# A nanobody against a cyanobacterial winged helix-turn-helix regulator

The target is a winged helix-turn-helix transcriptional regulator from Cyanophyceae, possibly a single domain of it: MPKSSSRVRFPASYLGQLTQLLQLLSDETRLSLVLWLAQGESSVSELCAELKLPQSTVSHHLGLLRLAGLVQSRRQGRQVYYHINQVLWRRMASSFFDHLPEGEVRRLTLDRFVIQELP

The starting binder is a 120-residue nanobody: EVQLVESGGGLVQPGGSLRLSCTTSTSISIFTELGWYRQAPGKQRELVASIAALGFTGYADSMKGRFTISRDNARNTVFLEMNNLTTEDTAVYYCNAIRDTAARGITDYWGQGTQVTVSS

The two are predicted to dock like this:
Amino acid sequence: MPKSSSRVRFPASYLGQLTQLLQLLSDETRLSLVLWLAQGESSVSELCAELKLPQSTVSHHLGLLRLAGLVQSRRQGRQVYYHINQVLWRRMASSFFDHLPEGEVRRLTLDRFVIQELP
Amino acid sequence: EVQLVESGGGLVQPGGSLRLSCTTSTSISIFTELGWYRQAPGKQRELVASIAALGFTGYADSMKGRFTISRDNARNTVFLEMNNLTTEDTAVYYCNAIRDTAARGITDYWGQGTQVTVSS
Repeated sequence: MPKSSSRVRFPASYLGQLTQLLQLLSDETRLSLVLWLAQGESSVSELCAELKLPQSTVSHHLGLLRLAGLVQSRRQGRQVYYHINQVLWRRMASSFFDHLPEGEVRRLTLDRFVIQELP
Repeated sequence: EVQLVESGGGLVQPGGSLRLSCTTSTSISIFTELGWYRQAPGKQRELVASIAALGFTGYADSMKGRFTISRDNARNTVFLEMNNLTTEDTAVYYCNAIRDTAARGITDYWGQGTQVTVSS
């Protein structure tokens, strides 16, 4: 252990929750859907066109994401739109950074890669 | 038909603790979010705490550190542990559950509420 370290341990319960999130996102299709939706709301037909996948496949993966609360659906006429559930993602981020040492800006650094709390 | 039944309310002295329970008639796994709201006389209903399907929690700023939300999926129950209660915590506490389906969108379900009274 480093002397005078401000290192913290993540609680086992939180690690379990984060692991389940990462396992859900470990599928290339679900990860692609999340990354696309992070950039803006999209209809199911737009997602099918962008990912070049059948509607049954896209709808299946969106259903898994929706049940977990990572995305939310919105019906407009005959179209179903999806968007990122920003409230849930904000809660996950707050929980993560709440476990890091307090400072001017809370962050976790992996060499040149940084996970940083946004204002 | 989804039913939410709260229990555990009552009269408690300032500084005291209570544990609220909310039992659902269906599997708790169909909900994307479960939570507790409260309403004091003459005030609007306000969020107290919530827990997402993956277990991530959220709290109103004034409850942070004093209240803890948790869930027991096997018992289809969500809990609110309330510590260091003050008279400002006196309210009716409501259980809330949210379901999101592509066919119907977001649907809210509410319990009938349980009274919490903090007085000396």

Numbering runs sequentially along each chain, with no antibody scheme. Nothing here was assayed: all structures and effects on binding are predictions from a model.

The site spans helices and strands. The binder's CDR2 lies against a helical surface bearing Tyr14, Gln17, Leu21, Ala68, Arg91 and Met92, while CDR1 reaches the target's Leu67 and Arg91. CDR3 meets the target's Arg66 and the strand residues Gln72 and Ser73. Each mutant is built on, and compared with, the running best, initially the starting design.

## CDR3 at Arg66 and Ser73

The first mutant, T57Y in CDR2 with D100E in CDR3, is predicted to bind far worse. The original Thr57 only brushes the target's Arg91 and Ser95. Asp100 lies against the target's Arg66, hydrogen-bonds to it through its own backbone, and bonds to both the backbone and side chain of Ser73. The mutant has no reliable pose, and either change could be responsible.

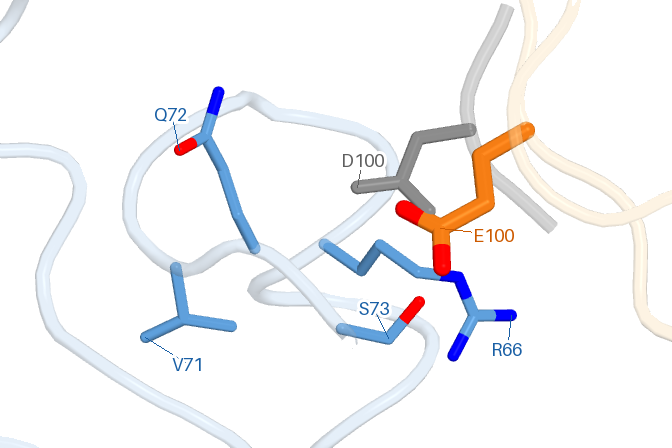
D100E overlaid on the earlier pose near Arg66 and Ser73, with the old side chain gray, the new one orange and target residues blue. Here and below, any dashes link polar atoms that lie close in one sampled model; the discussion ignores those that don't recur across predictions.

With D100Y and T101W, predicted affinity is much lower, and the model cannot place the binder with confidence. Thr101 had only grazed the target's Arg66 and Ser73. Two adjacent aromatic rings may crowd this spot, besides removing the Asp100 carboxylate.

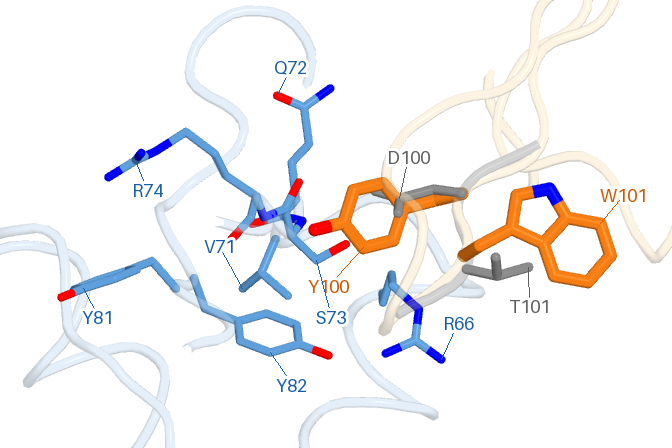
D100Y and T101W overlaid on the earlier pose near Arg66, Ser73 and Tyr82.

D100N alone comes out far behind in the prediction, without a dependable pose. Asparagine is nearly the size of aspartate, but it is neutral and swaps an accepting oxygen for a donating NH2. The bonds to the target's Ser73 may need a carboxylate, which would also suit the positive Arg66 nearby.

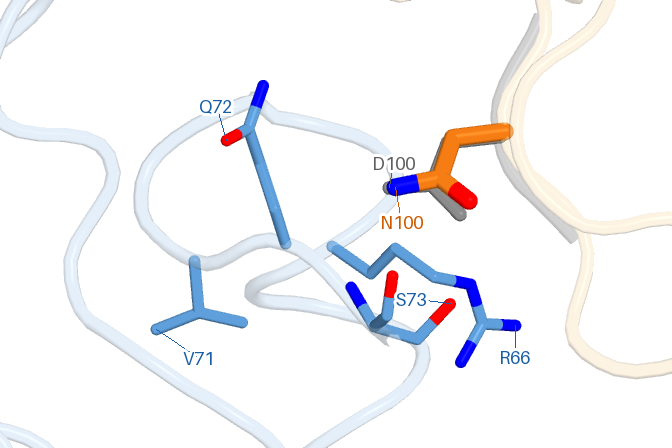
D100N overlaid on the earlier pose beside Arg66 and Ser73.

D100E alone is also predicted to bind far worse, with no settled pose. Glutamate keeps the charge, but its extra methylene probably carries the carboxylate past the target's Ser73. Length and charge both seem to matter, and this change could account for the first mutant's result by itself.

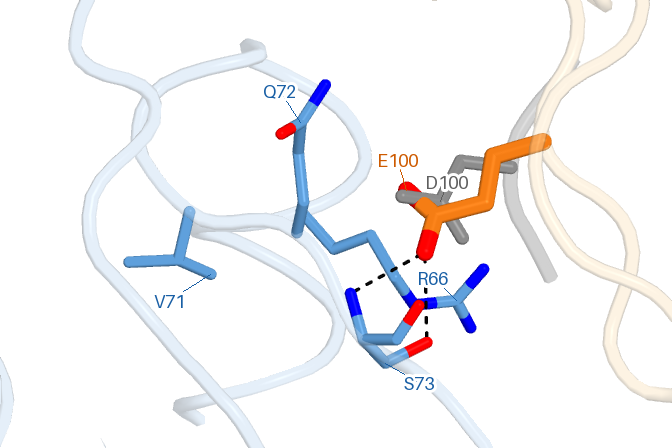
D100E beside Arg66, Gln72 and Ser73.

## The helical pocket and the CDR3 loop

F56W in CDR2 with A102P in CDR3 is predicted to bind better. Phe56 rested on the target's Tyr14, Gln17 and Met92; the larger tryptophan also reaches Leu18, Leu21, Leu88 and Ser95, apparently filling a mostly hydrophobic pocket. Where Ala102 made glancing contact, proline presses on the target's Arg66 and Val80, makes a backbone hydrogen bond to Arg75, and may stiffen the loop. A salt bridge from framework Lys64 to the target's Asp98 disappears. The two changes cannot be credited separately, and both enter the running best.

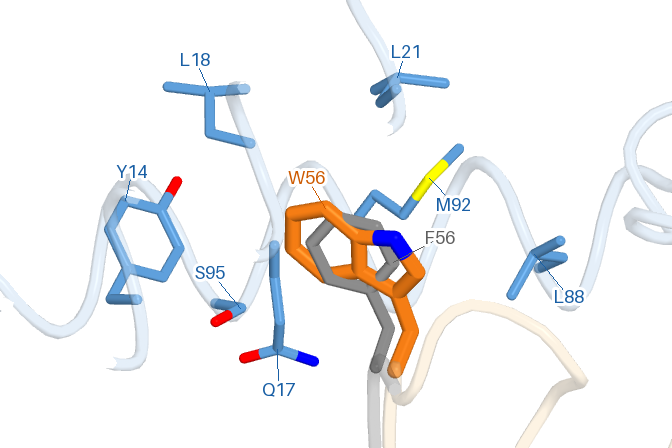
F56W among Tyr14, Gln17, Leu18, Leu21, Leu88 and Met92.

Next, W56F and P102A, joined by I106T in CDR3, come out behind in the prediction. Phe56 gives up the target's Leu18, Leu88 and Ser95, Ala102 makes only light contact, and Thr106 skims the Gln72 that isoleucine leaned on. The binder's Ala52 also leaves Leu88. Salt bridges appear from Lys64 to the target's Asp98 and from Asp100 to Arg66, but seemingly cannot repay the lost packing.

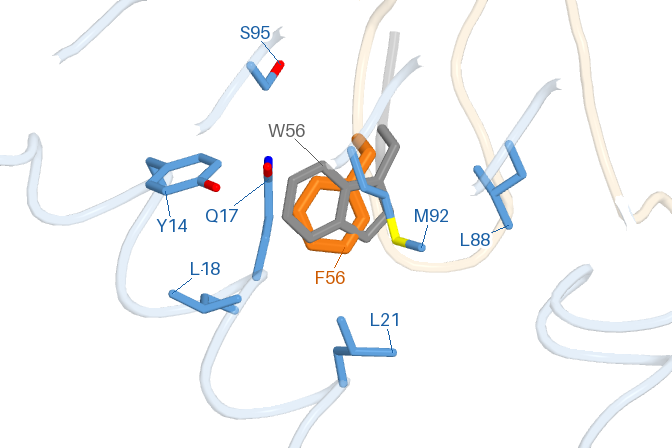
W56F among Tyr14, Gln17, Leu21 and Met92.

For G55A and G58A in CDR2 together with D100G, predicted affinity is far lower and no credible pose emerges. Gly55 had a backbone hydrogen bond to the target's Gln17, and Gly58 was only at the fringe of Arg91. Losing the Asp100 side chain may be explanation enough, so this says little about the two glycines.

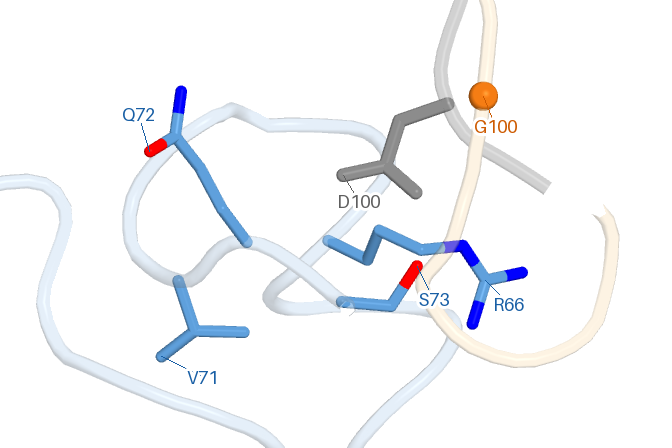
D100G overlaid on the earlier pose near Arg66 and Ser73.

## Around Leu67 and Arg91

T32V in CDR1 with G55R is predicted to bind much worse, leaving the pose undefined. Thr32 sat against the target's Leu67, and valine keeps its shape but lacks its hydroxyl. Arginine adds bulk and charge where the binder's backbone meets Gln17. Either could be the cause.

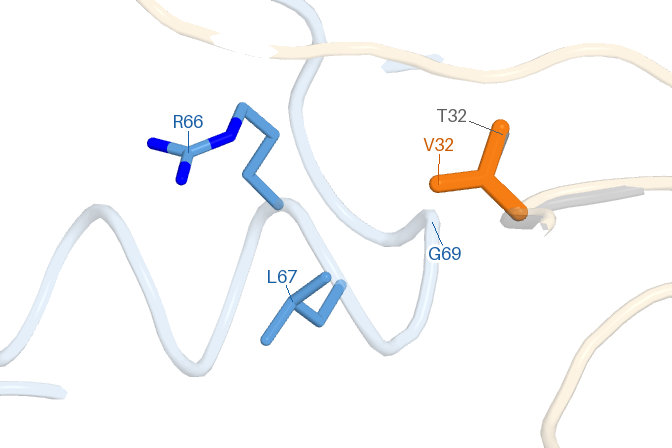
T32V overlaid on the earlier pose near Arg66, Leu67 and Gly69.

Combining T32N, L54P in CDR2 and D100T puts the mutant far behind in the prediction, with no trustworthy pose. The changes touch Thr32's contact with the target's Leu67, Leu54's with Leu21 and Ala68, and Asp100's bonds to Ser73. Proline may also distort CDR2, but the effects cannot be untangled.

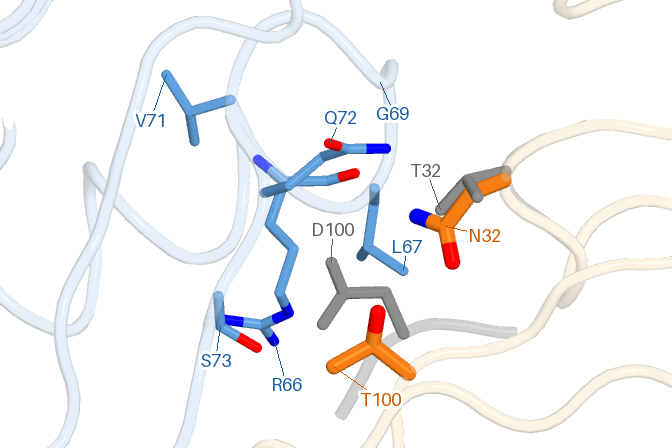
D100T and T32N overlaid on the earlier pose near Arg66, Leu67 and Ser73.

T32Y by itself gives much lower predicted affinity. The binder is no longer placed reliably, suggesting that the space threonine occupies beside the target's Leu67 is too tight for a ring.

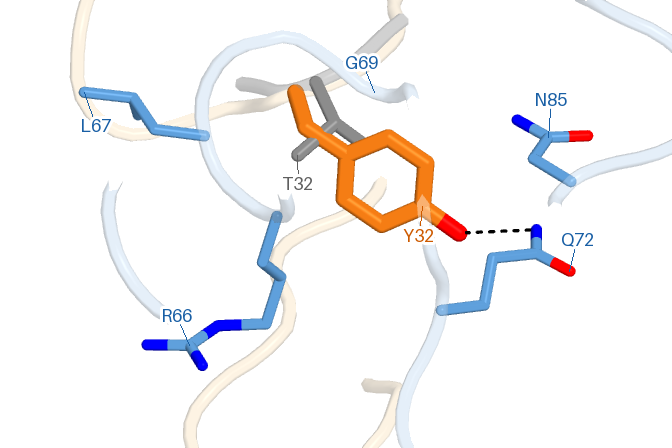
T32Y near Arg66, Leu67, Gly69 and Asn85.

E33K, also in CDR1, is predicted to bind far worse. Glu33 formed a salt bridge with the target's Arg91, and lysine puts like charges face to face. That probably explains the absence of a convincing pose.

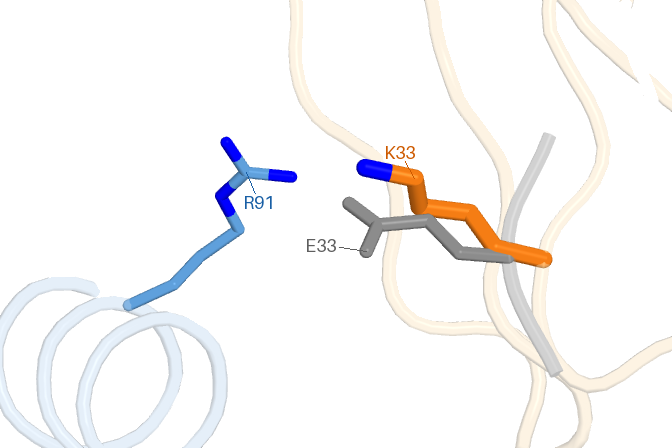
E33K beside Arg91.

With A52S in CDR2, the mutant comes out ahead in the prediction. Serine keeps alanine's contact with the target's Leu88, and the binder's Trp56 gains a backbone hydrogen bond to Arg91. The hydroxyl may help settle the loop, though it makes no new bond to the target itself. Ser52 joins the running best.

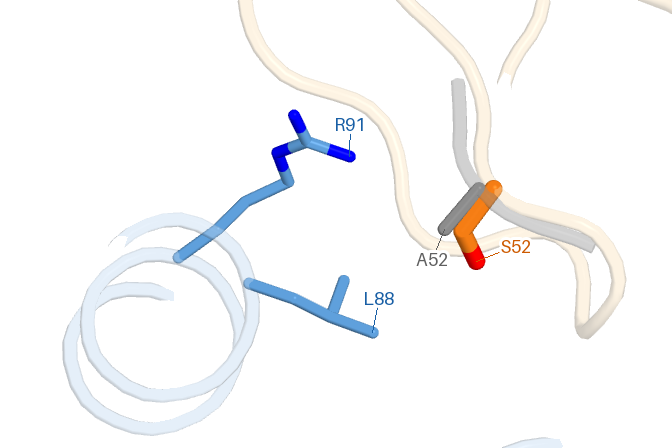
A52S beside Leu88 and Arg91.

## CDR2 along the helices

Predicted affinity is far lower for G55N with W56L, and the pose is uncertain. Leucine probably covers less of the pocket that Trp56 filled between the target's Tyr14, Leu21 and Met92, while asparagine may disturb the backbone bond to Gln17.

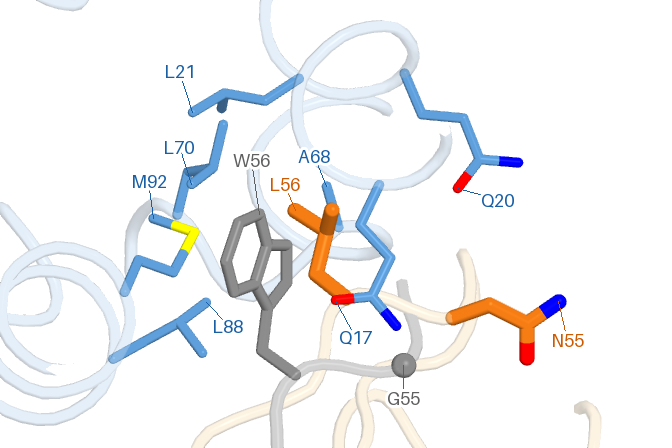
W56L and G55N near Gln17, Leu21 and Met92.

E33W with L54W is predicted to bind much worse, and the model settles on no pose. One tryptophan removes the acidic partner of the target's Arg91. The other may overfill the space leucine used between Leu21 and Ala68.

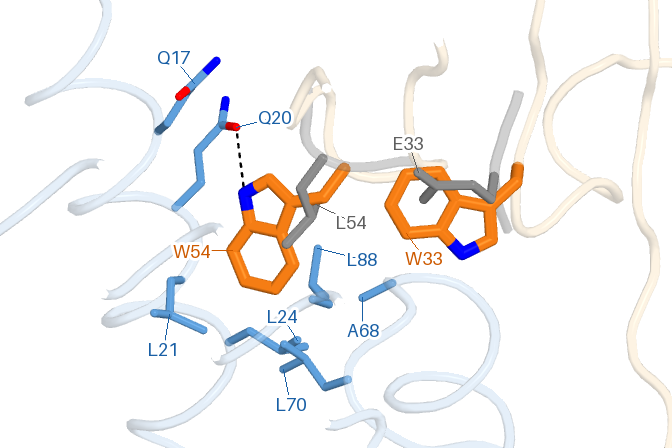
L54W and E33W, with Gln17, Leu21, Ala68 and Leu88 drawn.

S50W in CDR2 with W56D falls far behind in the prediction, again without a reliable pose. Ser50 offered the target's Arg91 a hydrogen bond from a compact hydroxyl, now replaced by a large ring. Asp56 would bury a charge in the hydrophobic pocket, which is generally costly.

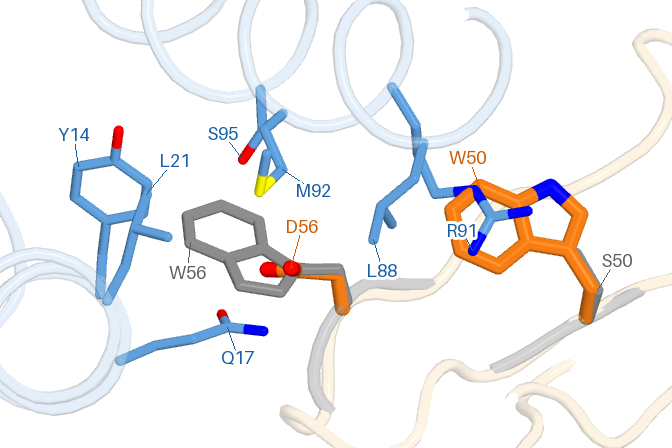
W56D and S50W overlaid on the earlier pose near Tyr14, Arg91 and Met92.

## CDR1 and its neighbors at Leu67

Together, T32S, A53F in CDR2 and A103P in CDR3 give higher predicted affinity. Ser32 still contacts the target's Leu67. Phe53 covers Leu67 as well as the Ala68 that alanine touched, a plausible hydrophobic gain. Pro103 only brushes the target's Arg75 and Val80, so any benefit may come from loop stiffness. Trp56 loses contact with Leu88, and Thr101 loses a backbone bond to Ser73. No change is isolated, and all three pass into the running best.

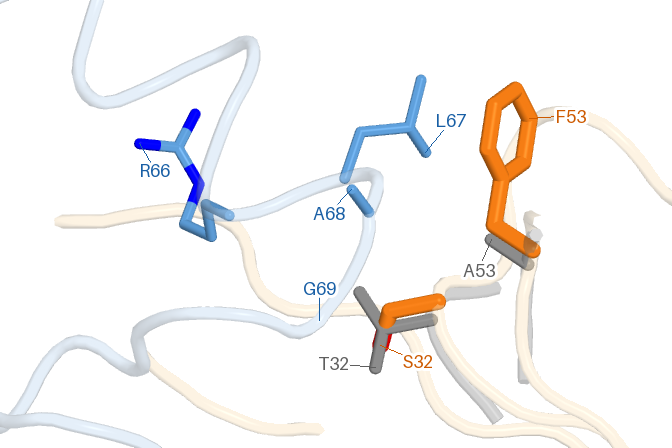
T32S and A53F beside Leu67, Ala68 and Gly69.

S32D with D100N is predicted to bind far worse, with no dependable pose. Aspartate brings a charge up to the target's nonpolar Leu67, but D100N, which alters the group bonding to Ser73, already carried a large predicted penalty alone.

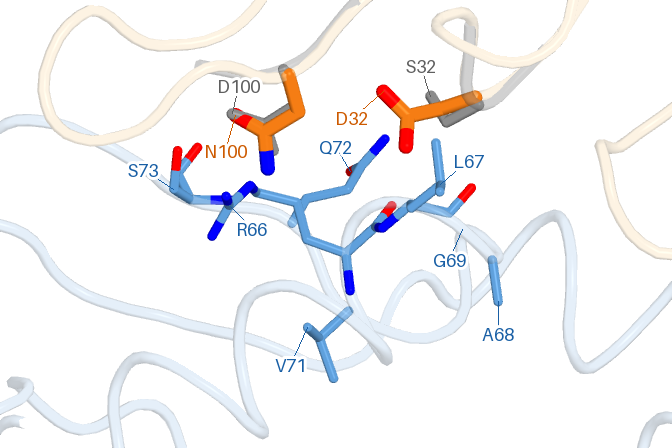
D100N and S32D overlaid on the earlier pose near Arg66, Leu67 and Ser73.

For S32P, S50P and G55A, predicted affinity is much lower. The binder shifts, and these positions lose their holds on the target's Leu67, Arg91 and Gln17, respectively, without finding stable replacements. Trp56's backbone bond to Arg91 goes too. The prolines may reshape the loops, though the alanine could contribute.

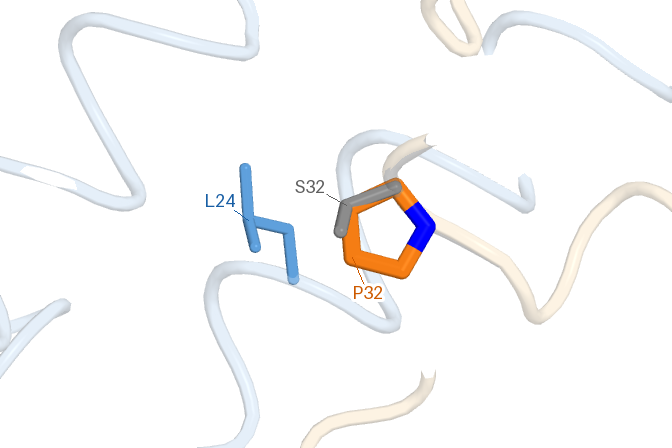
S32P near Leu24, with the old binder overlaid on the new pose.

## What this target wants

The best design overall carries T32S, A52S, A53F, F56W, A102P and A103P: EVQLVESGGGLVQPGGSLRLSCTTSTSISIFSELGWYRQAPGKQRELVASISFLGWTGYADSMKGRFTISRDNARNTVFLEMNNLTTEDTAVYYCNAIRDTPPRGITDYWGQGTQVTVSS

It is predicted to bind far better than the starting nanobody, and its interface is modelled with confidence.

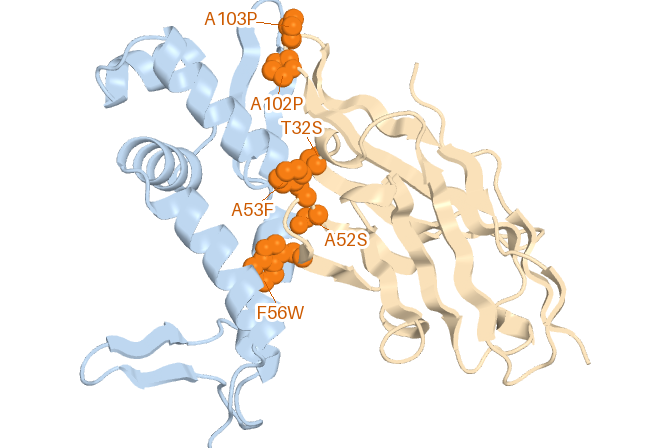
The final complex, with the target pale blue, the binder pale orange and side chains that differ from the start as orange spheres.

The predictions favor two acidic anchors on the binder: Asp100 at the target's Arg66 and Ser73, where even glutamate or asparagine is a poor substitute, and Glu33 opposite Arg91. They also favor serine at 52, beside the target's Leu88, and a small side chain at 32, against Leu67.

Other preferences rest on combined changes and are less certain. These are tryptophan at 56 in the helical pocket, phenylalanine at 53 over the target's Leu67 and Ala68, and prolines at 102 and 103. The favored designs also keep Ser50 bonded to the target's Arg91, Leu54 on Ala68, Gly55 at Gln17 and Ile106 on Gln72.

The clearest things to avoid are replacing Asp100, a positive charge at 33 and a large ring at 32. More tentatively, the predictions argue against a smaller or charged residue at 56, any side chain at 55, and tryptophan or proline at 50 or 54.